# Nanobody designs against a winged helix-turn-helix domain-containing protein

Target: MHALARRDDPITSHQAAEEVEASGRAASQRQICLLEVWKNPGQTAAEIAAATGLERHVPSRRLPELRKARLVKSGPVRRCTVTGNPSMTWLPMRSEEVSA

Starting nanobody binder (each chain numbered sequentially): QVQLVESGGGLVQAGGSLRLSCAASGRIFSNDYMGWFRQAPGKEREFVAVVKWSDGSTDYAHSVKGRFTISRDNAKNTVYLQMNSLKPEDTAVYYCAVNSLSGSGTLGAYWGQGTQVTVSS

A model of the two together, with the target as the first chain:
Amino acid sequence: MHALARRDDPITSHQAAEEVEASGRAASQRQICLLEVWKNPGQTAAEIAAATGLERHVPSRRLPELRKARLVKSGPVRRCTVTGNPSMTWLPMRSEEVSA
Amino acid sequence: QVQLVESGGGLVQAGGSLRLSCAASGRIFSNDYMGWFRQAPGKEREFVAVVKWSDGSTDYAHSVKGRFTISRDNAKNTVYLQMNSLKPEDTAVYYCAVNSLSGSGTLGAYWGQGTQVTVSS
Repeated sequence: MHALARRDDPITSHQAAEEVEASGRAASQRQICLLEVWKNPGQTAAEIAAATGLERHVPSRRLPELRKARLVKSGPVRRCTVTGNPSMTWLPMRSEEVSA
Repeated sequence: QVQLVESGGGLVQAGGSLRLSCAASGRIFSNDYMGWFRQAPGKEREFVAVVKWSDGSTDYAHSVKGRFTISRDNAKNTVYLQMNSLKPEDTAVYYCAVNSLSGSGTLGAYWGQGTQVTVSS
């Protein structure tokens, strides 16, 4: 859609600004999660949130995106130190699993 | 598509220093990370250091913090790893990588072929 948005329409301009902010926030959150997985492999999503200061559910949303891109992988399930529940752990991709 | 060429590896005595370079051909986007990983024989590839392309912010593995410094030169599409106070356990093949963390359809990684670093005791 190329139609010039009415510049007087504050809803349209506000929605565009909100979408840019959300996209940037998700990219920053993926960065934080990926680095934490690299530095301290084998944490659950809740443990990553606690270690990084991210809101509790953010790593649960970002880590599957990173897995789809083959930047991280799932590890063994273990009891999470934050929730007390069995939870998936997260690991860096191993060298033989990295695509060229 | 990005091609990465590492250089600067070699043999050095413990306590010595080396500087690695990685030149990228192709486009590096503002939200990409560029950095270094290493793999010792019989071990998994591990994170060493990264720099975010847009703002130059850095992060390091705990094992190298305070000894290694990553830097970038945007004009040359190049990152450097200054490795000081080298130890035999730093012996590994060092790989340069570009990791895209922006956009849902563009996430991914590109790797160089690696450069050998050997630290003799």

All structures and binding effects here are computed predictions, not measurements.

## L101V and G103I

Q: How do these CDR3 changes affect the starting design?

A: The pair is predicted to be harmless, and the start remains the current lead. V101 still touches target Q31 but gives up leucine's packing on target L34 and backbone hydrogen bond to target R30. I103 finds no steady partner. As the pose shifts, binder L107 reaches target L66 and L71, perhaps compensating.

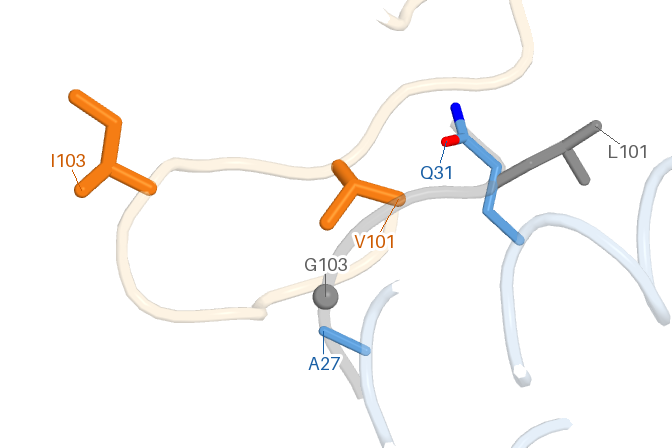
L101V and G103I near target A27 and Q31, old binder overlaid on the new pose, with old side chains gray, new ones orange and target residues blue. In every panel, a dashed line is a polar contact in that particular model; the discussion ignores those that don't recur across predictions.

## L101F and L107W

Q: What happens with two aromatics in CDR3?

A: The design scores about level with the current lead, which stays. F101 lies against target A27 and Q31, while W107 extends leucine's reach to target L66 and L71. The shifted pose loses framework contacts with target S95, possibly cancelling any gain.

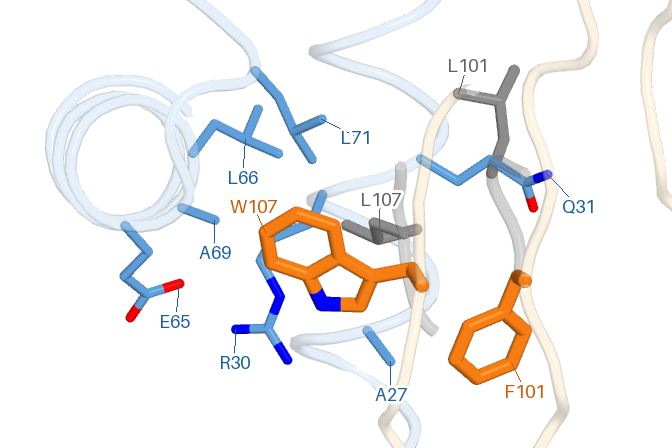
L101F and L107W among target A27, R30, Q31, L66 and L71, old binder overlaid on the new pose.

## D59S and L101N

Q: What do these polar replacements do?

A: They are predicted to be harmful and are dropped. No reliable pose emerges. Serine cannot reproduce the CDR2 salt bridge from D59 to target K39, and asparagine lacks leucine's nonpolar surface for target L34. Either could matter.

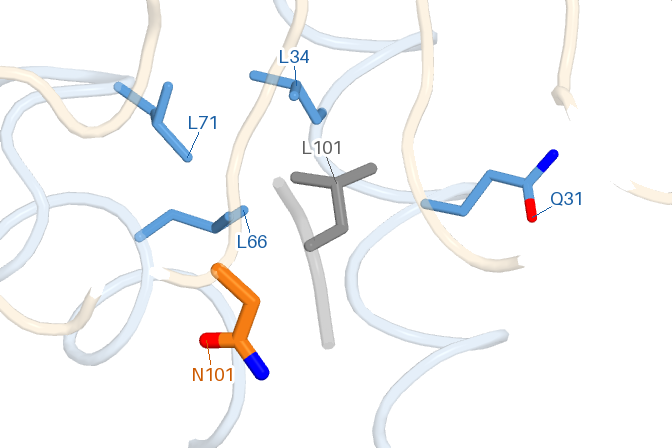
L101N modelled on the earlier pose, near target Q31 and L34.

## K52R and L107S

Q: How does this CDR2 and CDR3 pair fare?

A: It scores below the current lead and is discarded. Previously, K52 hydrogen-bonded to target Q31, and L107 packed against target R30 and A69. Arginine keeps the charge while serine sheds nonpolar bulk, but the pose is too uncertain to assign blame.

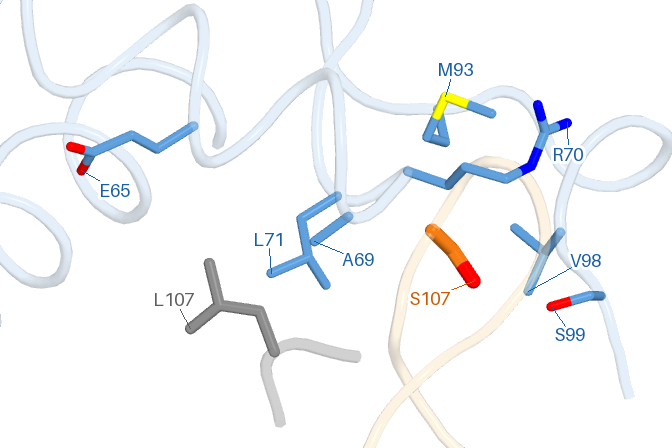
L107S modelled on the earlier pose, near target A69 and L71.

## T106K

Q: What does a lysine do here in CDR3?

A: T106K is predicted to be helpful and becomes the current lead. Neither side chain steadily touches the target, so the effect is probably indirect. The pose moves, bringing binder F47 against target L35 and binder L101 against target R30, while other packing is lost.

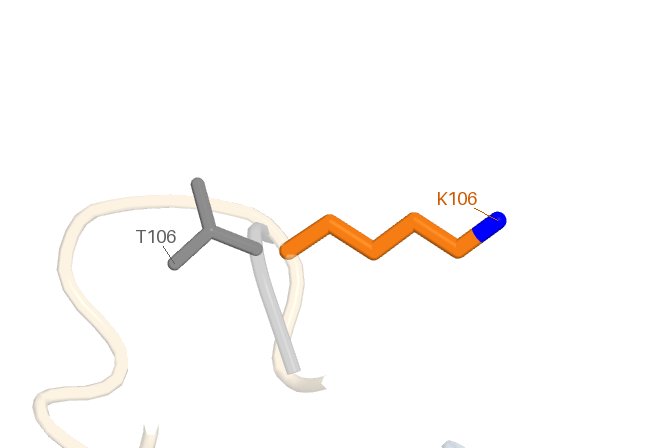
T106K, with no target residue close enough to draw.

## N99L and G108M

Q: What follows from making CDR3 more hydrophobic?

A: This design scores above the current lead and replaces it. N99 only grazed target Q31 and L34, whereas L99 nestles against target Q31, L34, L35 and W38. Leucine plausibly suits this largely nonpolar helix face, though the pair is not separated. M108 has no steady contact. In the new pose, binder N31 gains a backbone hydrogen bond to target Q31.

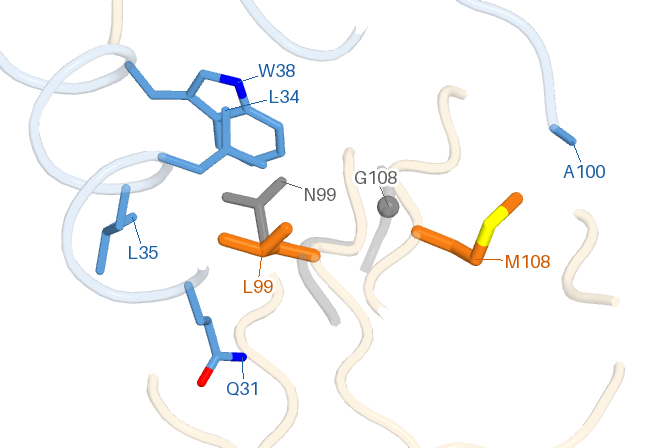
N99L and G108M with target Q31, L34, L35 and W38, old binder overlaid on the new pose.

## D59Q and L99G

Q: How do glutamine at 59 and glycine at 99 compare?

A: Together they are predicted to be very harmful and are left behind. No dependable pose is found. Glycine removes the side chain that covered the target's hydrophobic patch, and glutamine removes the charge facing target K39.

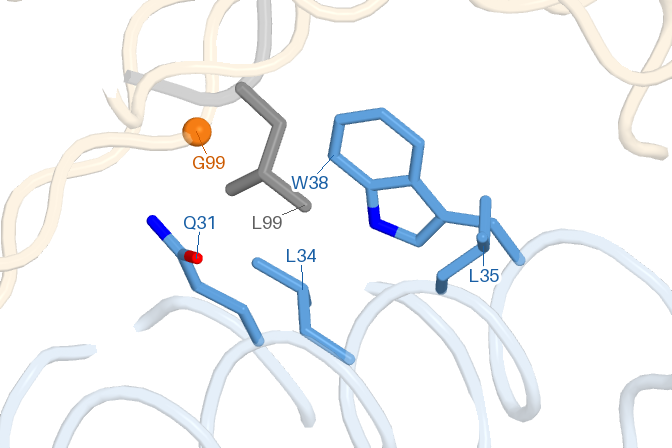
L99G beside target Q31, L34, L35 and W38.

## D32E and Y110F

Q: What do two conservative changes do?

A: The design scores far below the current lead, which stands. In CDR1, E32 merely brushes target Q31, as D32 did. In CDR3, neither Y110 nor F110 makes steady contact. The contacts do not explain the drop.

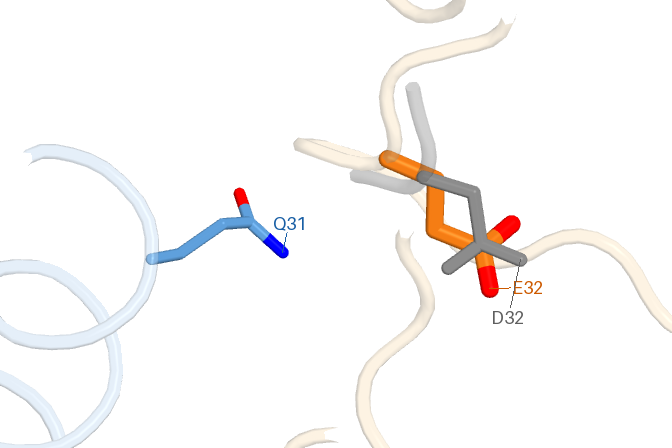
D32E near target Q31.

## D32V and Y33F

Q: How does a less polar CDR1 fare?

A: These changes are predicted to be harmful and are not kept. F33 packs on target Q31 and L35 just as tyrosine did, and V32 loses only a glancing touch with target Q31. Both designs replacing D32 fall short, hinting at a role in loop shape, but neither isolates it.

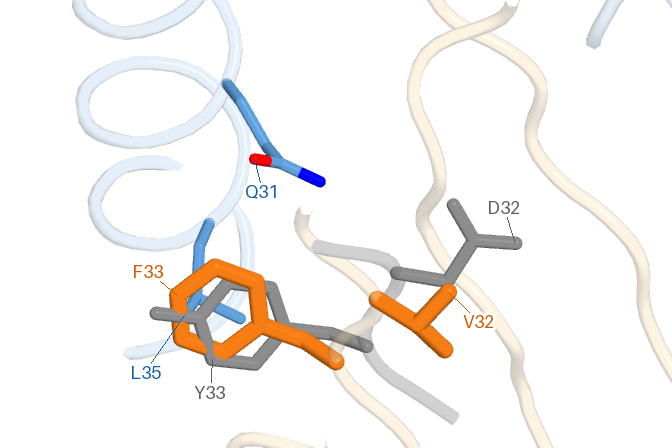
D32V and Y33F near target Q31 and L35.

## S100N and A109M

Q: What comes of enlarging two CDR3 side chains?

A: The pair is predicted to be helpful and gives the new current lead. Position 100 still has no steady contact. M109 packs on target W38, as alanine did, and its flexible chain may cover the ring better, though the credit cannot be divided. Binder F47 gains contact with target W38 as binder A97 and L99 lose theirs, and binder E44 meets target R94.

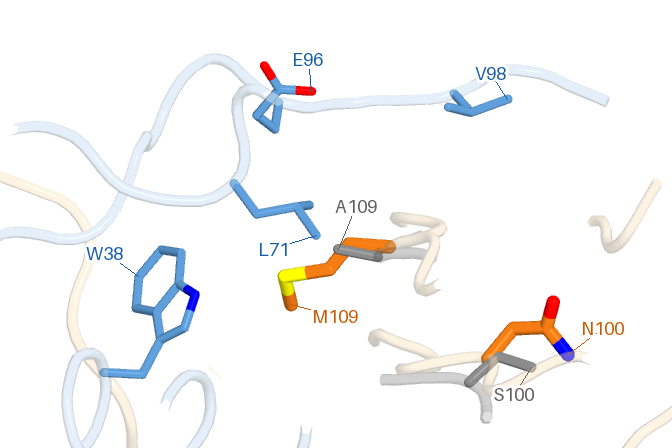
S100N and A109M, with target W38, L71 and V98.

## V50Y and L101F

Q: What do aromatics in CDR2 and CDR3 do together?

A: They score below the current lead and are set aside. Y50 presses on target L35, which valine only skimmed, and F101 adds target A27 to its contact with target Q31. The added packing does not explain the result. L101F appeared in an earlier harmless pair, which tentatively points to V50Y.

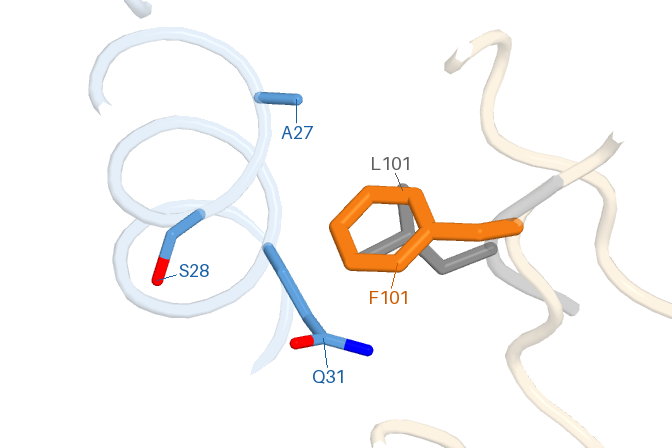
L101F near target A27 and Q31.

## L107F and Y110H

Q: How does this pair of CDR3 ring side chains perform?

A: The predicted effect is harmful, so the current lead holds. L107 touched target R30, Q31, L34 and L71; in the shifted pose, F107 retains only R30. H110 loses tyrosine's packing on target V98. Fit may matter more than size at 107, since the larger tryptophan spread further in an earlier design.

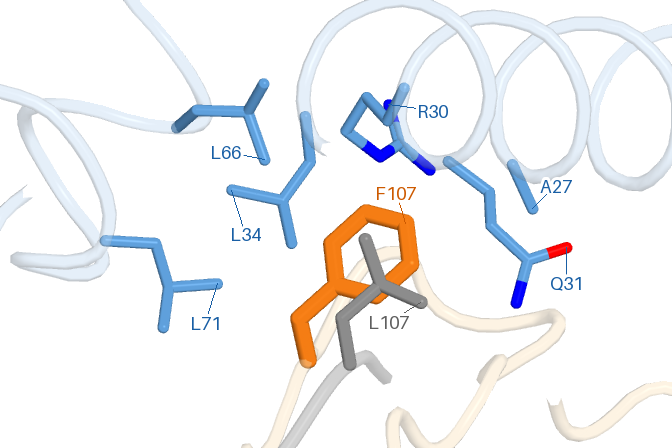
L107F among target R30, Q31, L34 and L71.

## L99Y and L101I

Q: What happens when both leucines are replaced?

A: The design scores far below the current lead and is dropped. Y99 packs on target W38 instead of target L34 and L35, although I101 gains target R30, L34 and a backbone hydrogen bond to Q31. The pose shifts, pulling binder Y33 off target L35 and placing binder E44 near the like-charged target E96. Tyrosine may be too bulky for leucine's place.

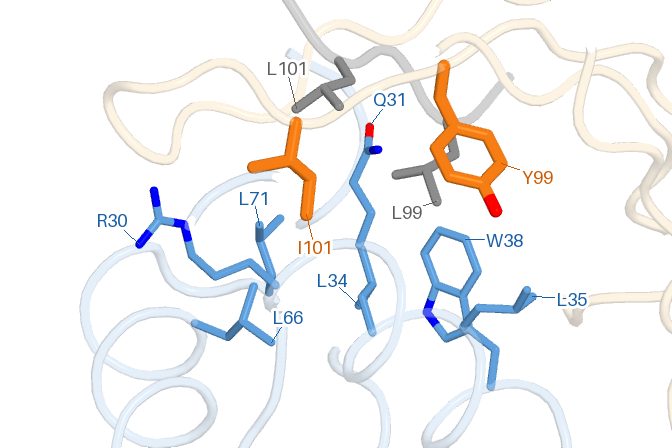
L99Y and L101I with target R30, Q31, L34, L35 and W38.

## D59Q

Q: What does this change do alone?

A: It is predicted to be harmless, leaving the current lead in place. A hydrogen bond to target K39 replaces the salt bridge, so the charge appears dispensable. This suggests L99G drove the earlier large drop, although that design came from a different lead.

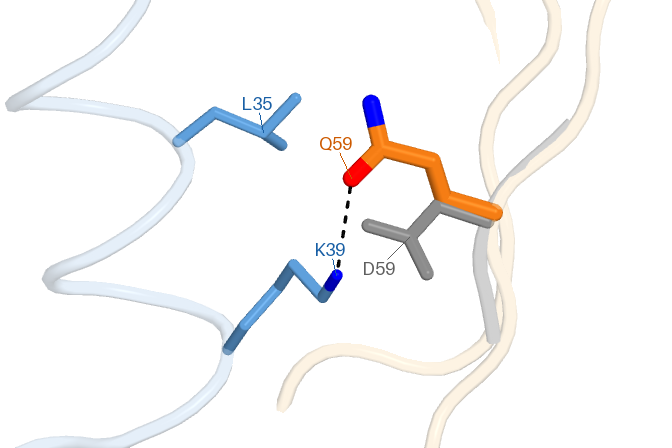
D59Q near target L35 and K39.

## M108G and M109L

Q: What is the effect of replacing both methionines?

A: The pair scores below the current lead and is not carried forward. G108 loses the contact that M108 now makes with target V98. L109 keeps target W38 and adds target L71, but framework W111 loses its packing on target W38. Either loss could contribute.

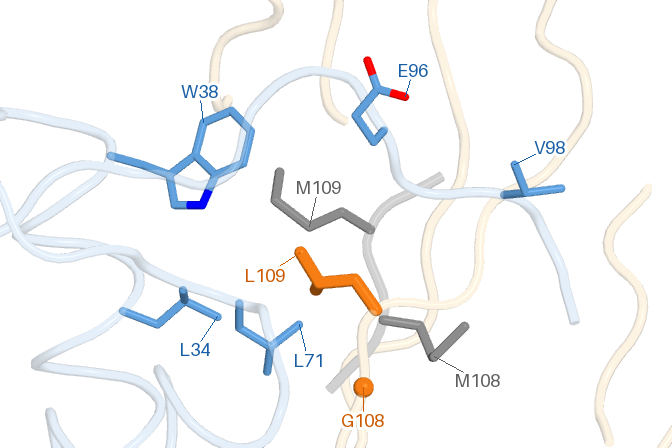
M108G and M109L near target W38, L71 and V98.

## D59S and G105E

Q: How does removing an acid from CDR2 and adding one to CDR3 work out?

A: It is predicted to be harmful, and the current lead remains. S59 no longer reaches target K39, perhaps being too short to bond as glutamine does. E105 loses glycine's light touch on target A27 and R30. The pose also moves, breaking the hydrogen bond between binder N31 and target Q31.

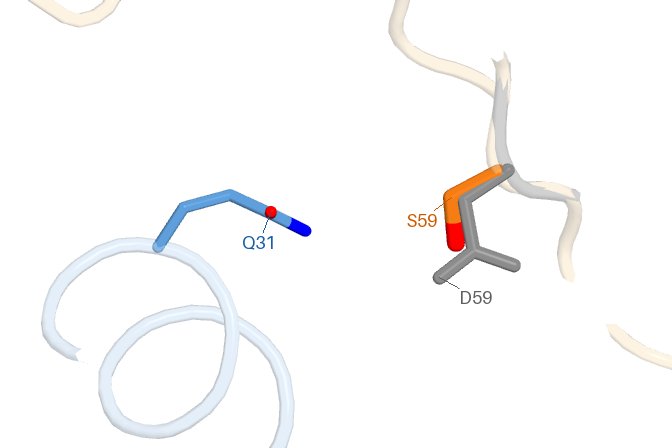
D59S near target Q31, old binder overlaid on the new pose.

## Y33V and Y110F

Q: What happens without these two tyrosines?

A: The design scores about the same, so the current lead is retained. V33 still packs on target Q31 and L35, suggesting that a ring is unnecessary there. F110 loses contact with target V98. Its tolerance here casts suspicion on D32E in the earlier pairing, though the lead has since changed.

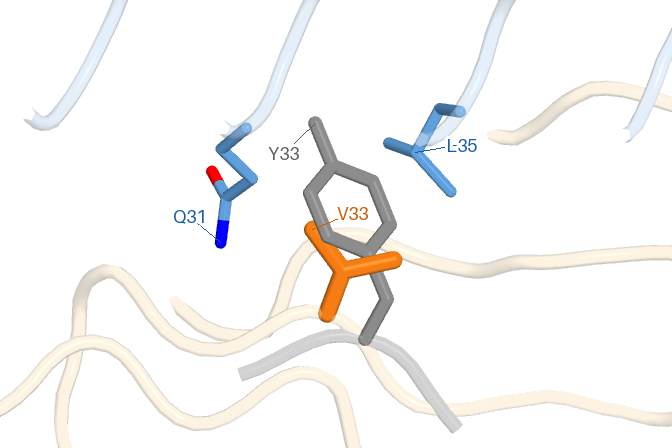
Y33V beside target Q31 and L35.

## The final design

The best design carries N99L, S100N, T106K, G108M and A109M. It scores far above the start, with a confidently predicted interface.

Final sequence: QVQLVESGGGLVQAGGSLRLSCAASGRIFSNDYMGWFRQAPGKEREFVAVVKWSDGSTDYAHSVKGRFTISRDNAKNTVYLQMNSLKPEDTAVYYCAVLNLSGSGKLMMYWGQGTQVTVSS

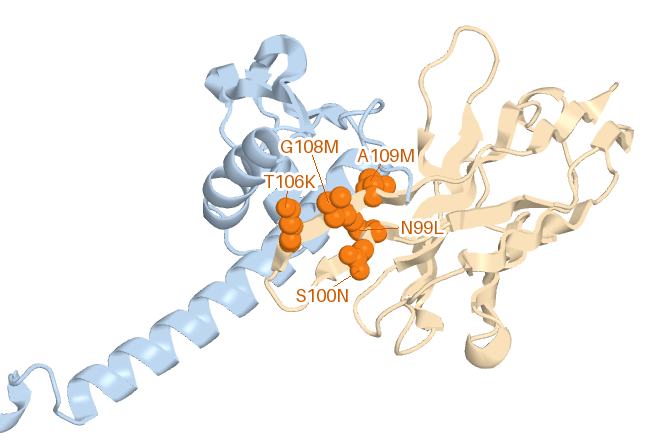
The final complex, with the target pale blue, the binder pale orange and changed side chains as orange spheres.

## What this target wants from a binder

The predictions favor nonpolar coverage of the target helix running from R30 to K39. Leucine at binder 99 suits target L34 and L35, and leucine at 107 spans target R30, Q31, L34 and L71. Binder M109, F37, F47 and W111 surround target W38, while M108 and Y110 meet target V98. Binder 33 and 101 pack on target Q31 and, in some pairings, accept other hydrophobic side chains.

Polar partners complete the modelled interface: binder N31 for target Q31, binder E44 for target R94, and aspartate or glutamine at binder 59 for target K39. Binder K106 is favored without steady contact.

The predictions discourage glycine or tyrosine at binder 99, serine at 59, serine or phenylalanine at 107, tyrosine at 50, glycine at 108 and replacing D32. All these cautions come from paired changes, so individual blame remains an inference.